The binder, a nanobody, covers a mostly helical patch on a Methanobrevibacter toxin of the type II toxin-antitoxin VapC family. Leucines and an isoleucine give the patch a greasy middle, bordered by acidic residues, a lysine and small polar side chains. The structures and outcomes here all come from computation, and none has been measured in an experiment.

Target sequence: MKYFVDSSYIIALIKEDDSLHDKSLEFLDLLDSNDCYINDLIINEVITVIGNKIDLKTANLAYGLLNSTFNIINGCSIKNFNEKTMIHYNKFSTKLSFTDCSIITCMKSENIKNLISFDNEFKKVNSITLIN

Starting nanobody: QVQLQESGGGLVQAGGSLRLSCAASGRNSRLLIMGWFRQAPGKEREFVTAILRTSGEANYADSVKGRFTISRDNAKNTAYLQMNSLKPEDTAVYYCAGSNSLLALFGDEFEYWGQGTQVTVSS

In silico complex, binder last:
């Protein structure tokens, strides 16, 4: 099975005092058994948040985890990536961030239907199955 | 809670090999980091090695690099420590440890501890 994974899950996994940390651990077998995907924007967000909220050392470890655990989709390789992402951004009226909408663009491009995310705004996206 | 049980300790001659096992069980026993510490008599407990679940990335204390290898079987929630080229100074109680903090890969913030297993290396 192919799964896309967003920043909300990854931050909860890394930040042990996150209220959803224990919940995030329940999905580790799923990550071990399946092809899991992120994009460049998720790397950007995770590293910025972990660096700002914890420290540089943890951000470096997080970067290693992201590169070793996930298949990384380069948004620049998708034709008209930002245009397609803006279409989703307009459709969801800022309820989903631009980064959240980039996930939808990547998932459609790679024919990925399942999203691991703690962001319940993704329930509005009919084309995906939200795993939480 | 998570429970860690070590096995495989014993007496071995210098230059020999030994393999330790650590089984994690209990609620939420899927640990992001598993590792090994050791404590020789009269000394502080010291970091030996740790391994990340997702990638298998491992970190080793300088004193054991090239001689010790950590691995894990995530399906069995078990970590292994292969100890080769053993020296008398490797004699210690070896503790399995677990954490869900990435800092644990470098020896920090381990939450769960086993009871320890004795490794004795005779000259």

Numbering runs sequentially along each chain and follows no antibody scheme. Every mutation is on the binder and is compared with the parent sequence, meaning the best design so far.

## Step 1: F106L

Note on F106L: it greatly improves predicted affinity for the target. In CDR3, the phenylalanine rests against target K57 and L61, and leucine keeps those same partners, so the contacts alone don't explain the gain. A smaller aliphatic side chain may settle against the lysine's carbon chain and the neighbouring leucine more easily than a rigid ring. L106 is carried forward.

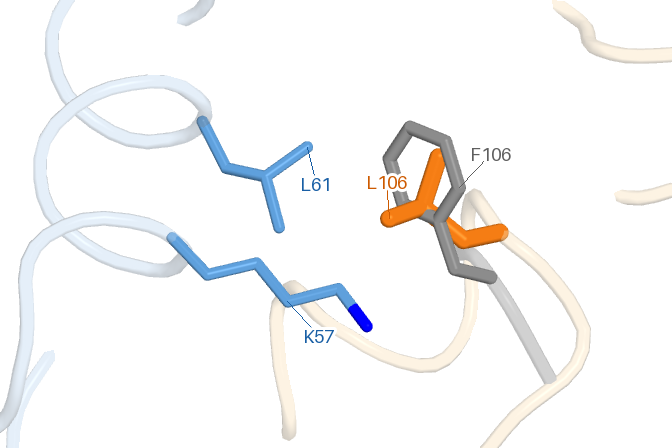
F106L beside target K57 and L61, with the old side chain gray, the new one orange and target residues blue. These views use one predicted model apiece and draw its polar contacts as dashes; the discussion ignores those that don't recur across predictions.

## Step 2: T54N

Should T54N be adopted, the target is expected to be held more weakly. This CDR2 threonine packs against target T69 and hydrogen-bonds to it, whereas asparagine leans on target S68 and the pose shifts. Binder R53 loses its salt bridge to D29, and binder S55 and N74 lose hydrogen bonds to S68 and D32. New contacts from CDR1 apparently don't compensate. Threonine's compact, branched shape may help seat the loop, and it stays.

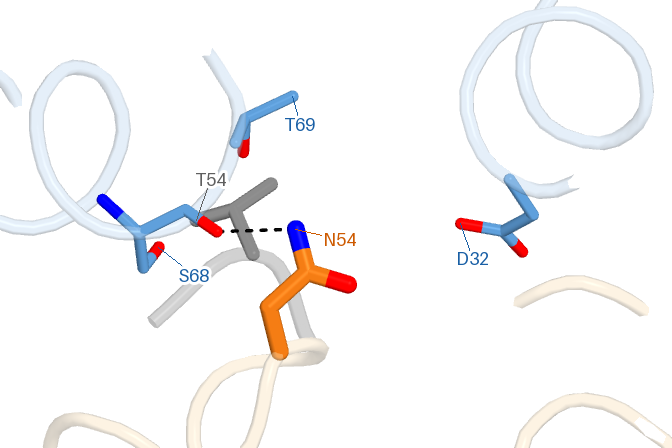
T54N near target D32, S68 and T69, with the old binder laid onto the new pose.

## Step 3: L103D

The L103D variant is one to drop, as it is predicted to bind worse. The CDR3 leucine lies against target K57, while aspartate only grazes K57, T58 and L61. An acid beside a lysine sounds attractive, but no salt bridge forms, so the binder probably gives up nonpolar contact for little return.

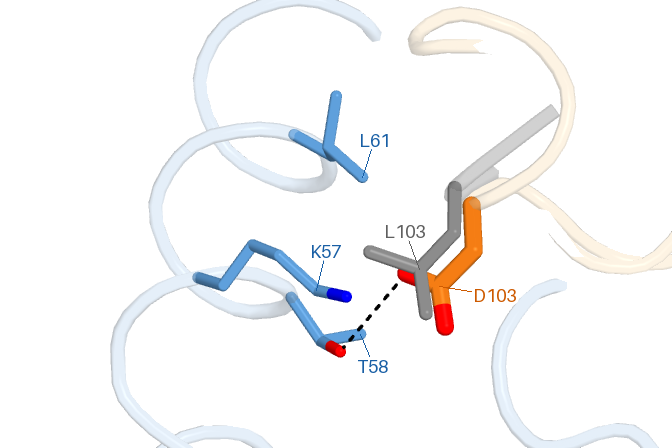
L103D beside target K57, T58 and L61.

## Step 4: R30F and L103M

Relative to the parent sequence, R30F with L103M makes a poorer binder in the model. In CDR1, R30 forms a salt bridge with target D29; phenylalanine gives that up and lies against target L25 and E26. M103 touches K57 just as leucine does. The lost charge pair is a plausible cause, but the mutations come together and neither can be blamed alone. Both are discarded.

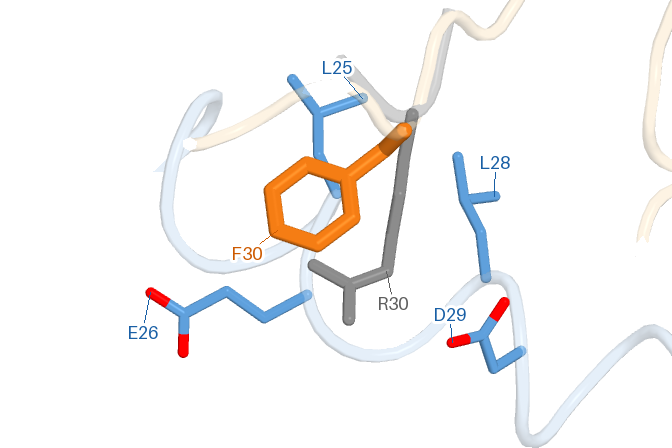
R30F among target L25, E26, L28 and D29.

## Step 5: L106I

A note on L106I: it leaves predicted affinity about as it is. Isoleucine keeps the contact with target K57 but loses L61. The site seems tolerant of where an aliphatic side chain branches. With nothing gained, the parent sequence keeps leucine.

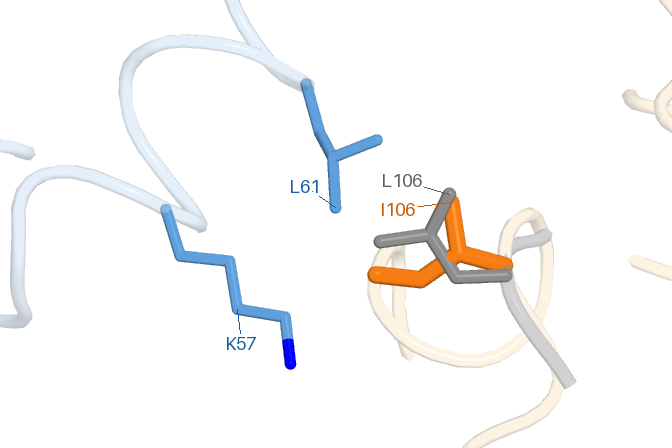
L106I beside target K57 and L61.

## Step 6: L102F

If L102F goes in, the modelled hold on the target weakens. L102 of CDR3 sits in the greasy middle, against target I14, L61, A62 and L65. Phenylalanine reaches the same residues, but neighbouring binder L103 comes away from K57. The ring may be too bulky to fit without disturbing the loop, so leucine remains.

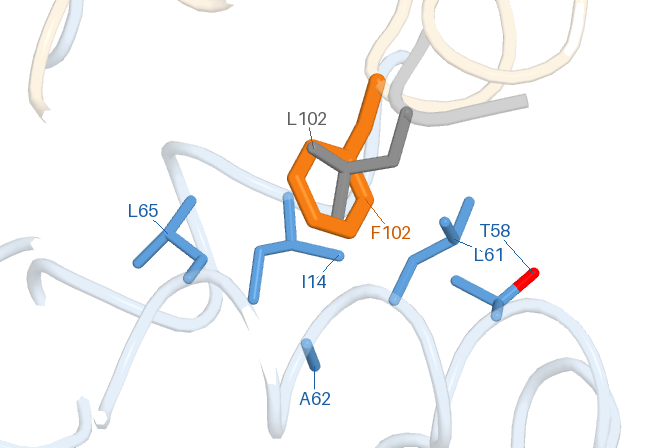
L102F among target I14, T58, L61, A62 and L65.

## Step 7: L103V

The L103V variant brings no real gain or loss in predicted binding. Valine rests on target L61 in place of K57. Set beside the aspartate result, this suggests that the position benefits from some nonpolar contact, and either partner will do. The parent sequence is unchanged.

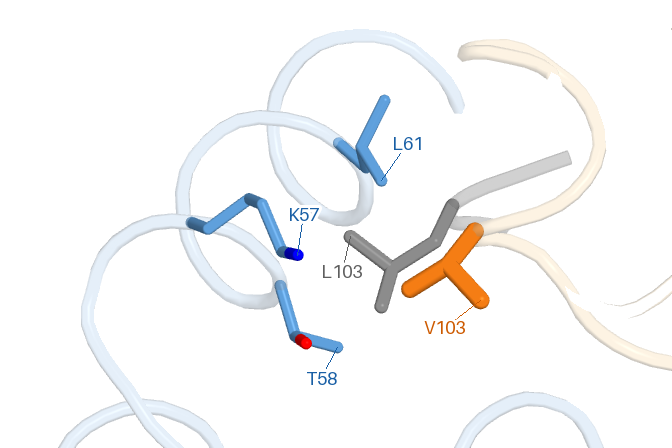
L103V beside target K57, T58 and L61.

## Step 8: E111N

Compared with the parent sequence, E111N gives a roughly equivalent binder by prediction. The CDR3 glutamate sits near target E16, a like charge, and the neutral asparagine hardly reaches it. The repulsion may cost little to begin with, perhaps because water screens it. E111 stays.

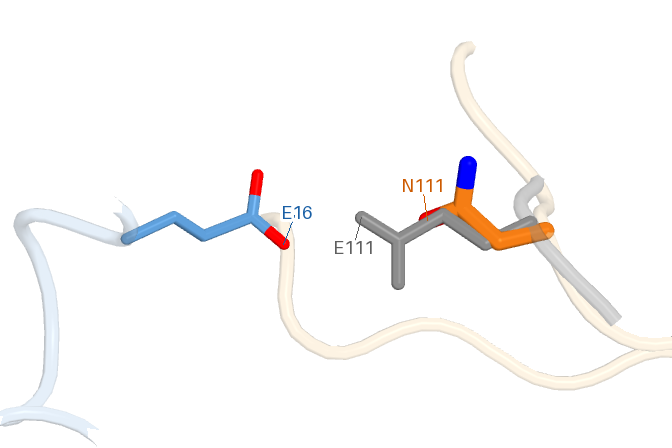
E111N near target E16.

## Step 9: L102G

As for L102G, it weakens predicted affinity severely. Glycine removes the side chain that fills the space between target I14, L61, A62 and L65, and the model can no longer place the binder with confidence. The likely reading is that L102 anchors the interface, though glycine may also loosen the loop. The mutation is dropped.

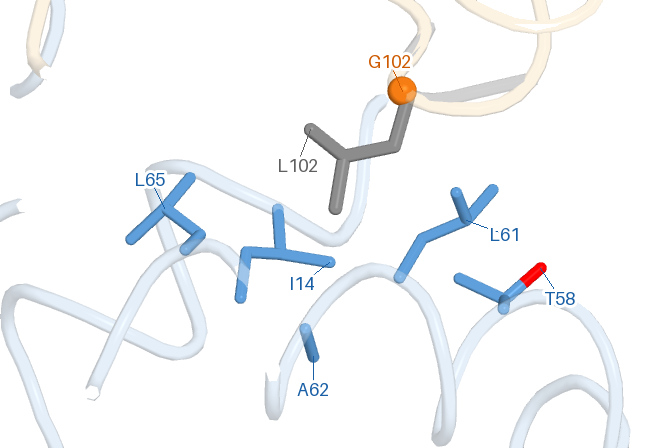
L102G laid onto the earlier design's pose, with target I14, T58, L61, A62 and L65.

## Step 10: E57M

With E57M adopted, the target is predicted to be held more tightly. The binder's CDR2 glutamate only brushes target G64 and S68, while methionine packs against both. Glycine leaves the helix surface open, which probably suits a flexible nonpolar side chain better than a charged one. Binder L105 also gains contact with target L61.

Hydrogen bonds appear from binder N100 to target H21 and from binder S101 to target E16, but they also turn up in poorer variants and are unlikely to explain the gain. M57 joins the parent sequence.

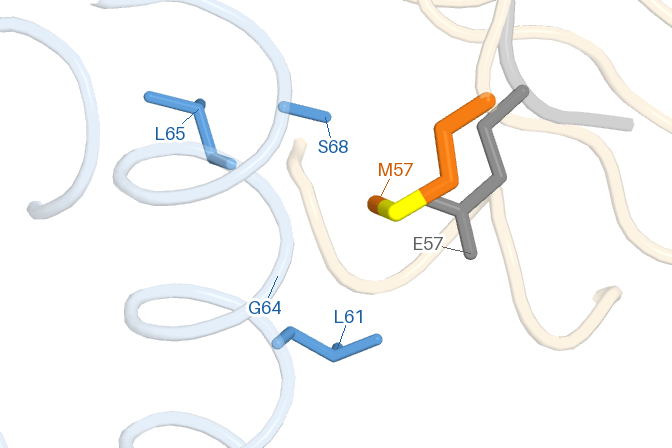
E57M beside target L61, G64, L65 and S68.

## Step 11: R53F and D108E

The variant with R53F and D108E is a keeper, with better predicted binding. In CDR2, R53 touches target L28 and forms salt bridges with D29 and D32. Phenylalanine trades those bridges for packing against all of these residues, and binder T54 picks up target L31. In CDR3, D108 is by now scarcely in contact with target K57, and the longer glutamate makes a salt bridge to it.

Either the broader packing or the added reach could be responsible, since neither mutation is tested alone. Both are carried forward.

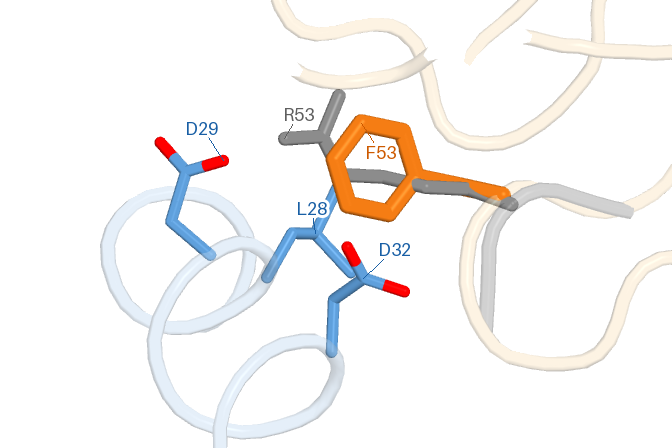
R53F against target L28, D29 and D32.

## Step 12: F53H and L102W

Against the parent sequence, F53H with L102W makes a far poorer binder by prediction. No reliable pose emerges, so there are no new contacts to read. Histidine puts a more polar ring where F53 covers target L28, D29 and D32, and tryptophan puts a much larger one where L102 meets I14, L61 and L65. Crowding at 102 would agree with the L102F result, but histidine may contribute too. Neither is kept.

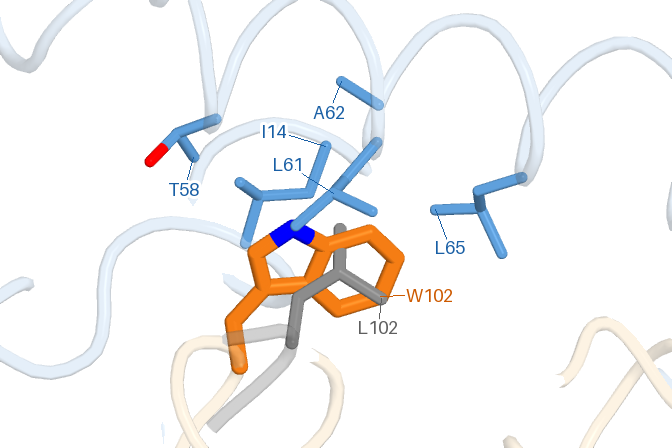
L102W among target I14, T58, L61, A62 and L65.

## Step 13: L31F

Note on L31F: predicted affinity stays about the same. The binder's L31, in CDR1, makes only glancing contact with target L28, and phenylalanine does no more. Extra bulk presumably achieves little this far from the surface, and leucine is retained.

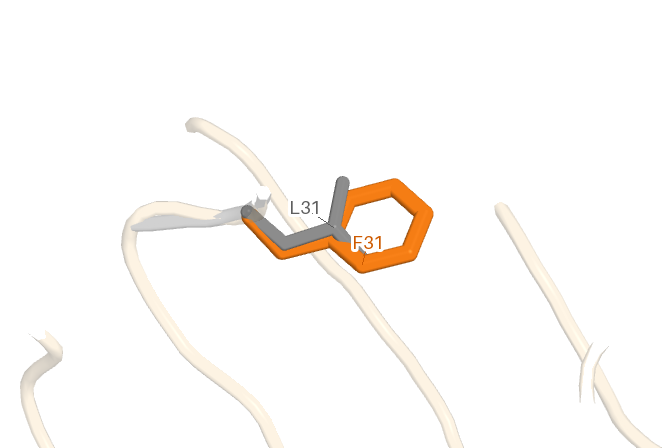
L31F, with no target residue close enough to be drawn.

## Step 14: S55N

Should S55N be adopted, the target is expected to be held about equally tightly. The CDR2 serine touches and hydrogen-bonds to target S68, whereas asparagine finds no consistent partner. Binder T54 also loses its hydrogen bond to T69, while binder L32 gains packing against target L13 and L28. These changes may offset each other, which suggests that the hydrogen bonds are not indispensable. S55 stays.

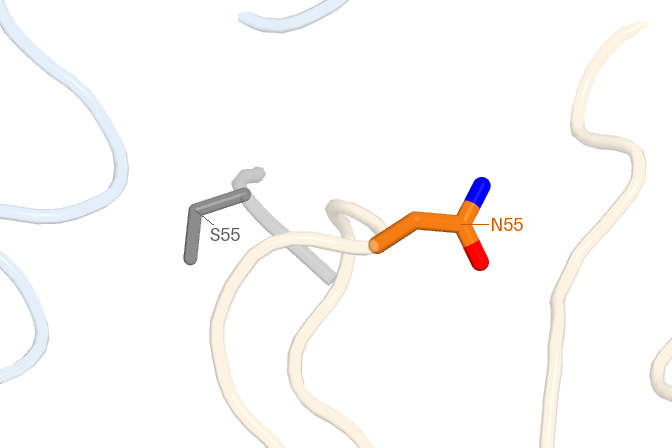
S55N, with the old binder laid onto the new pose and no target residue close enough to be drawn.

## Step 15: L106V

The L106V variant is more or less even in predicted binding. Valine keeps target L61 and lets go of K57, the reverse of isoleucine. All the aliphatic residues tried here fare similarly, which suggests that the early gain comes mainly from removing the ring. Leucine remains.

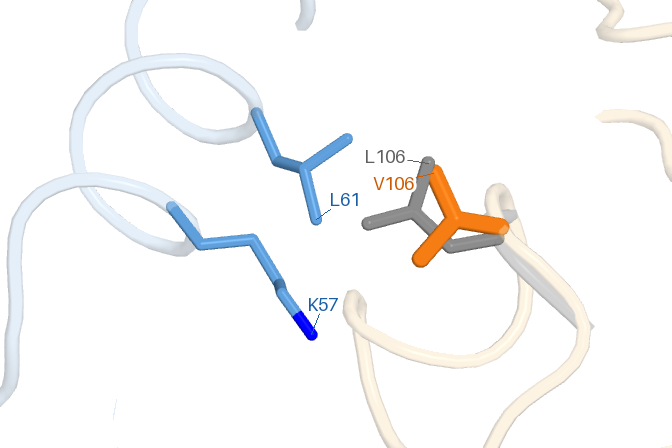
L106V beside target K57 and L61.

The best design overall carries R53F, E57M, F106L and D108E. It is predicted to bind far better than the starting nanobody, and its interface is modelled with confidence.

Final sequence: QVQLQESGGGLVQAGGSLRLSCAASGRNSRLLIMGWFRQAPGKEREFVTAILFTSGMANYADSVKGRFTISRDNAKNTAYLQMNSLKPEDTAVYYCAGSNSLLALLGEEFEYWGQGTQVTVSS

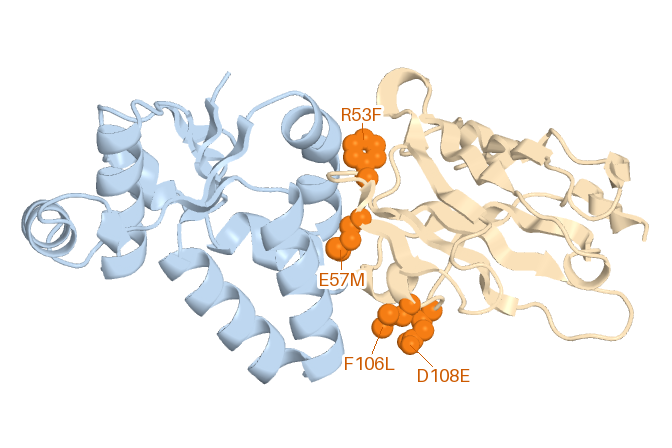
The final complex, with the target pale blue, the binder pale orange and side chains that differ from the start as orange spheres.

The predictions favor a nonpolar core of the right size. Binder 102 wants leucine against target I14, L61 and L65. Beside target K57 and L61, binder 106 takes leucine, isoleucine or valine, and 103 takes leucine or valine.

Around that core, they favor methionine at binder 57 over target G64 and S68, and threonine at 54 against T69. Phenylalanine at 53 over target L28 and glutamate at 108 reaching K57 are supported as a pair. Arginine at 30 facing target D29 looks worth keeping, though it is never changed alone.

They argue against glycine or large rings at 102, phenylalanine at 106, aspartate at 103 and asparagine at 54. The substitutions tried at binder 31, 55 and 111 make little predicted difference.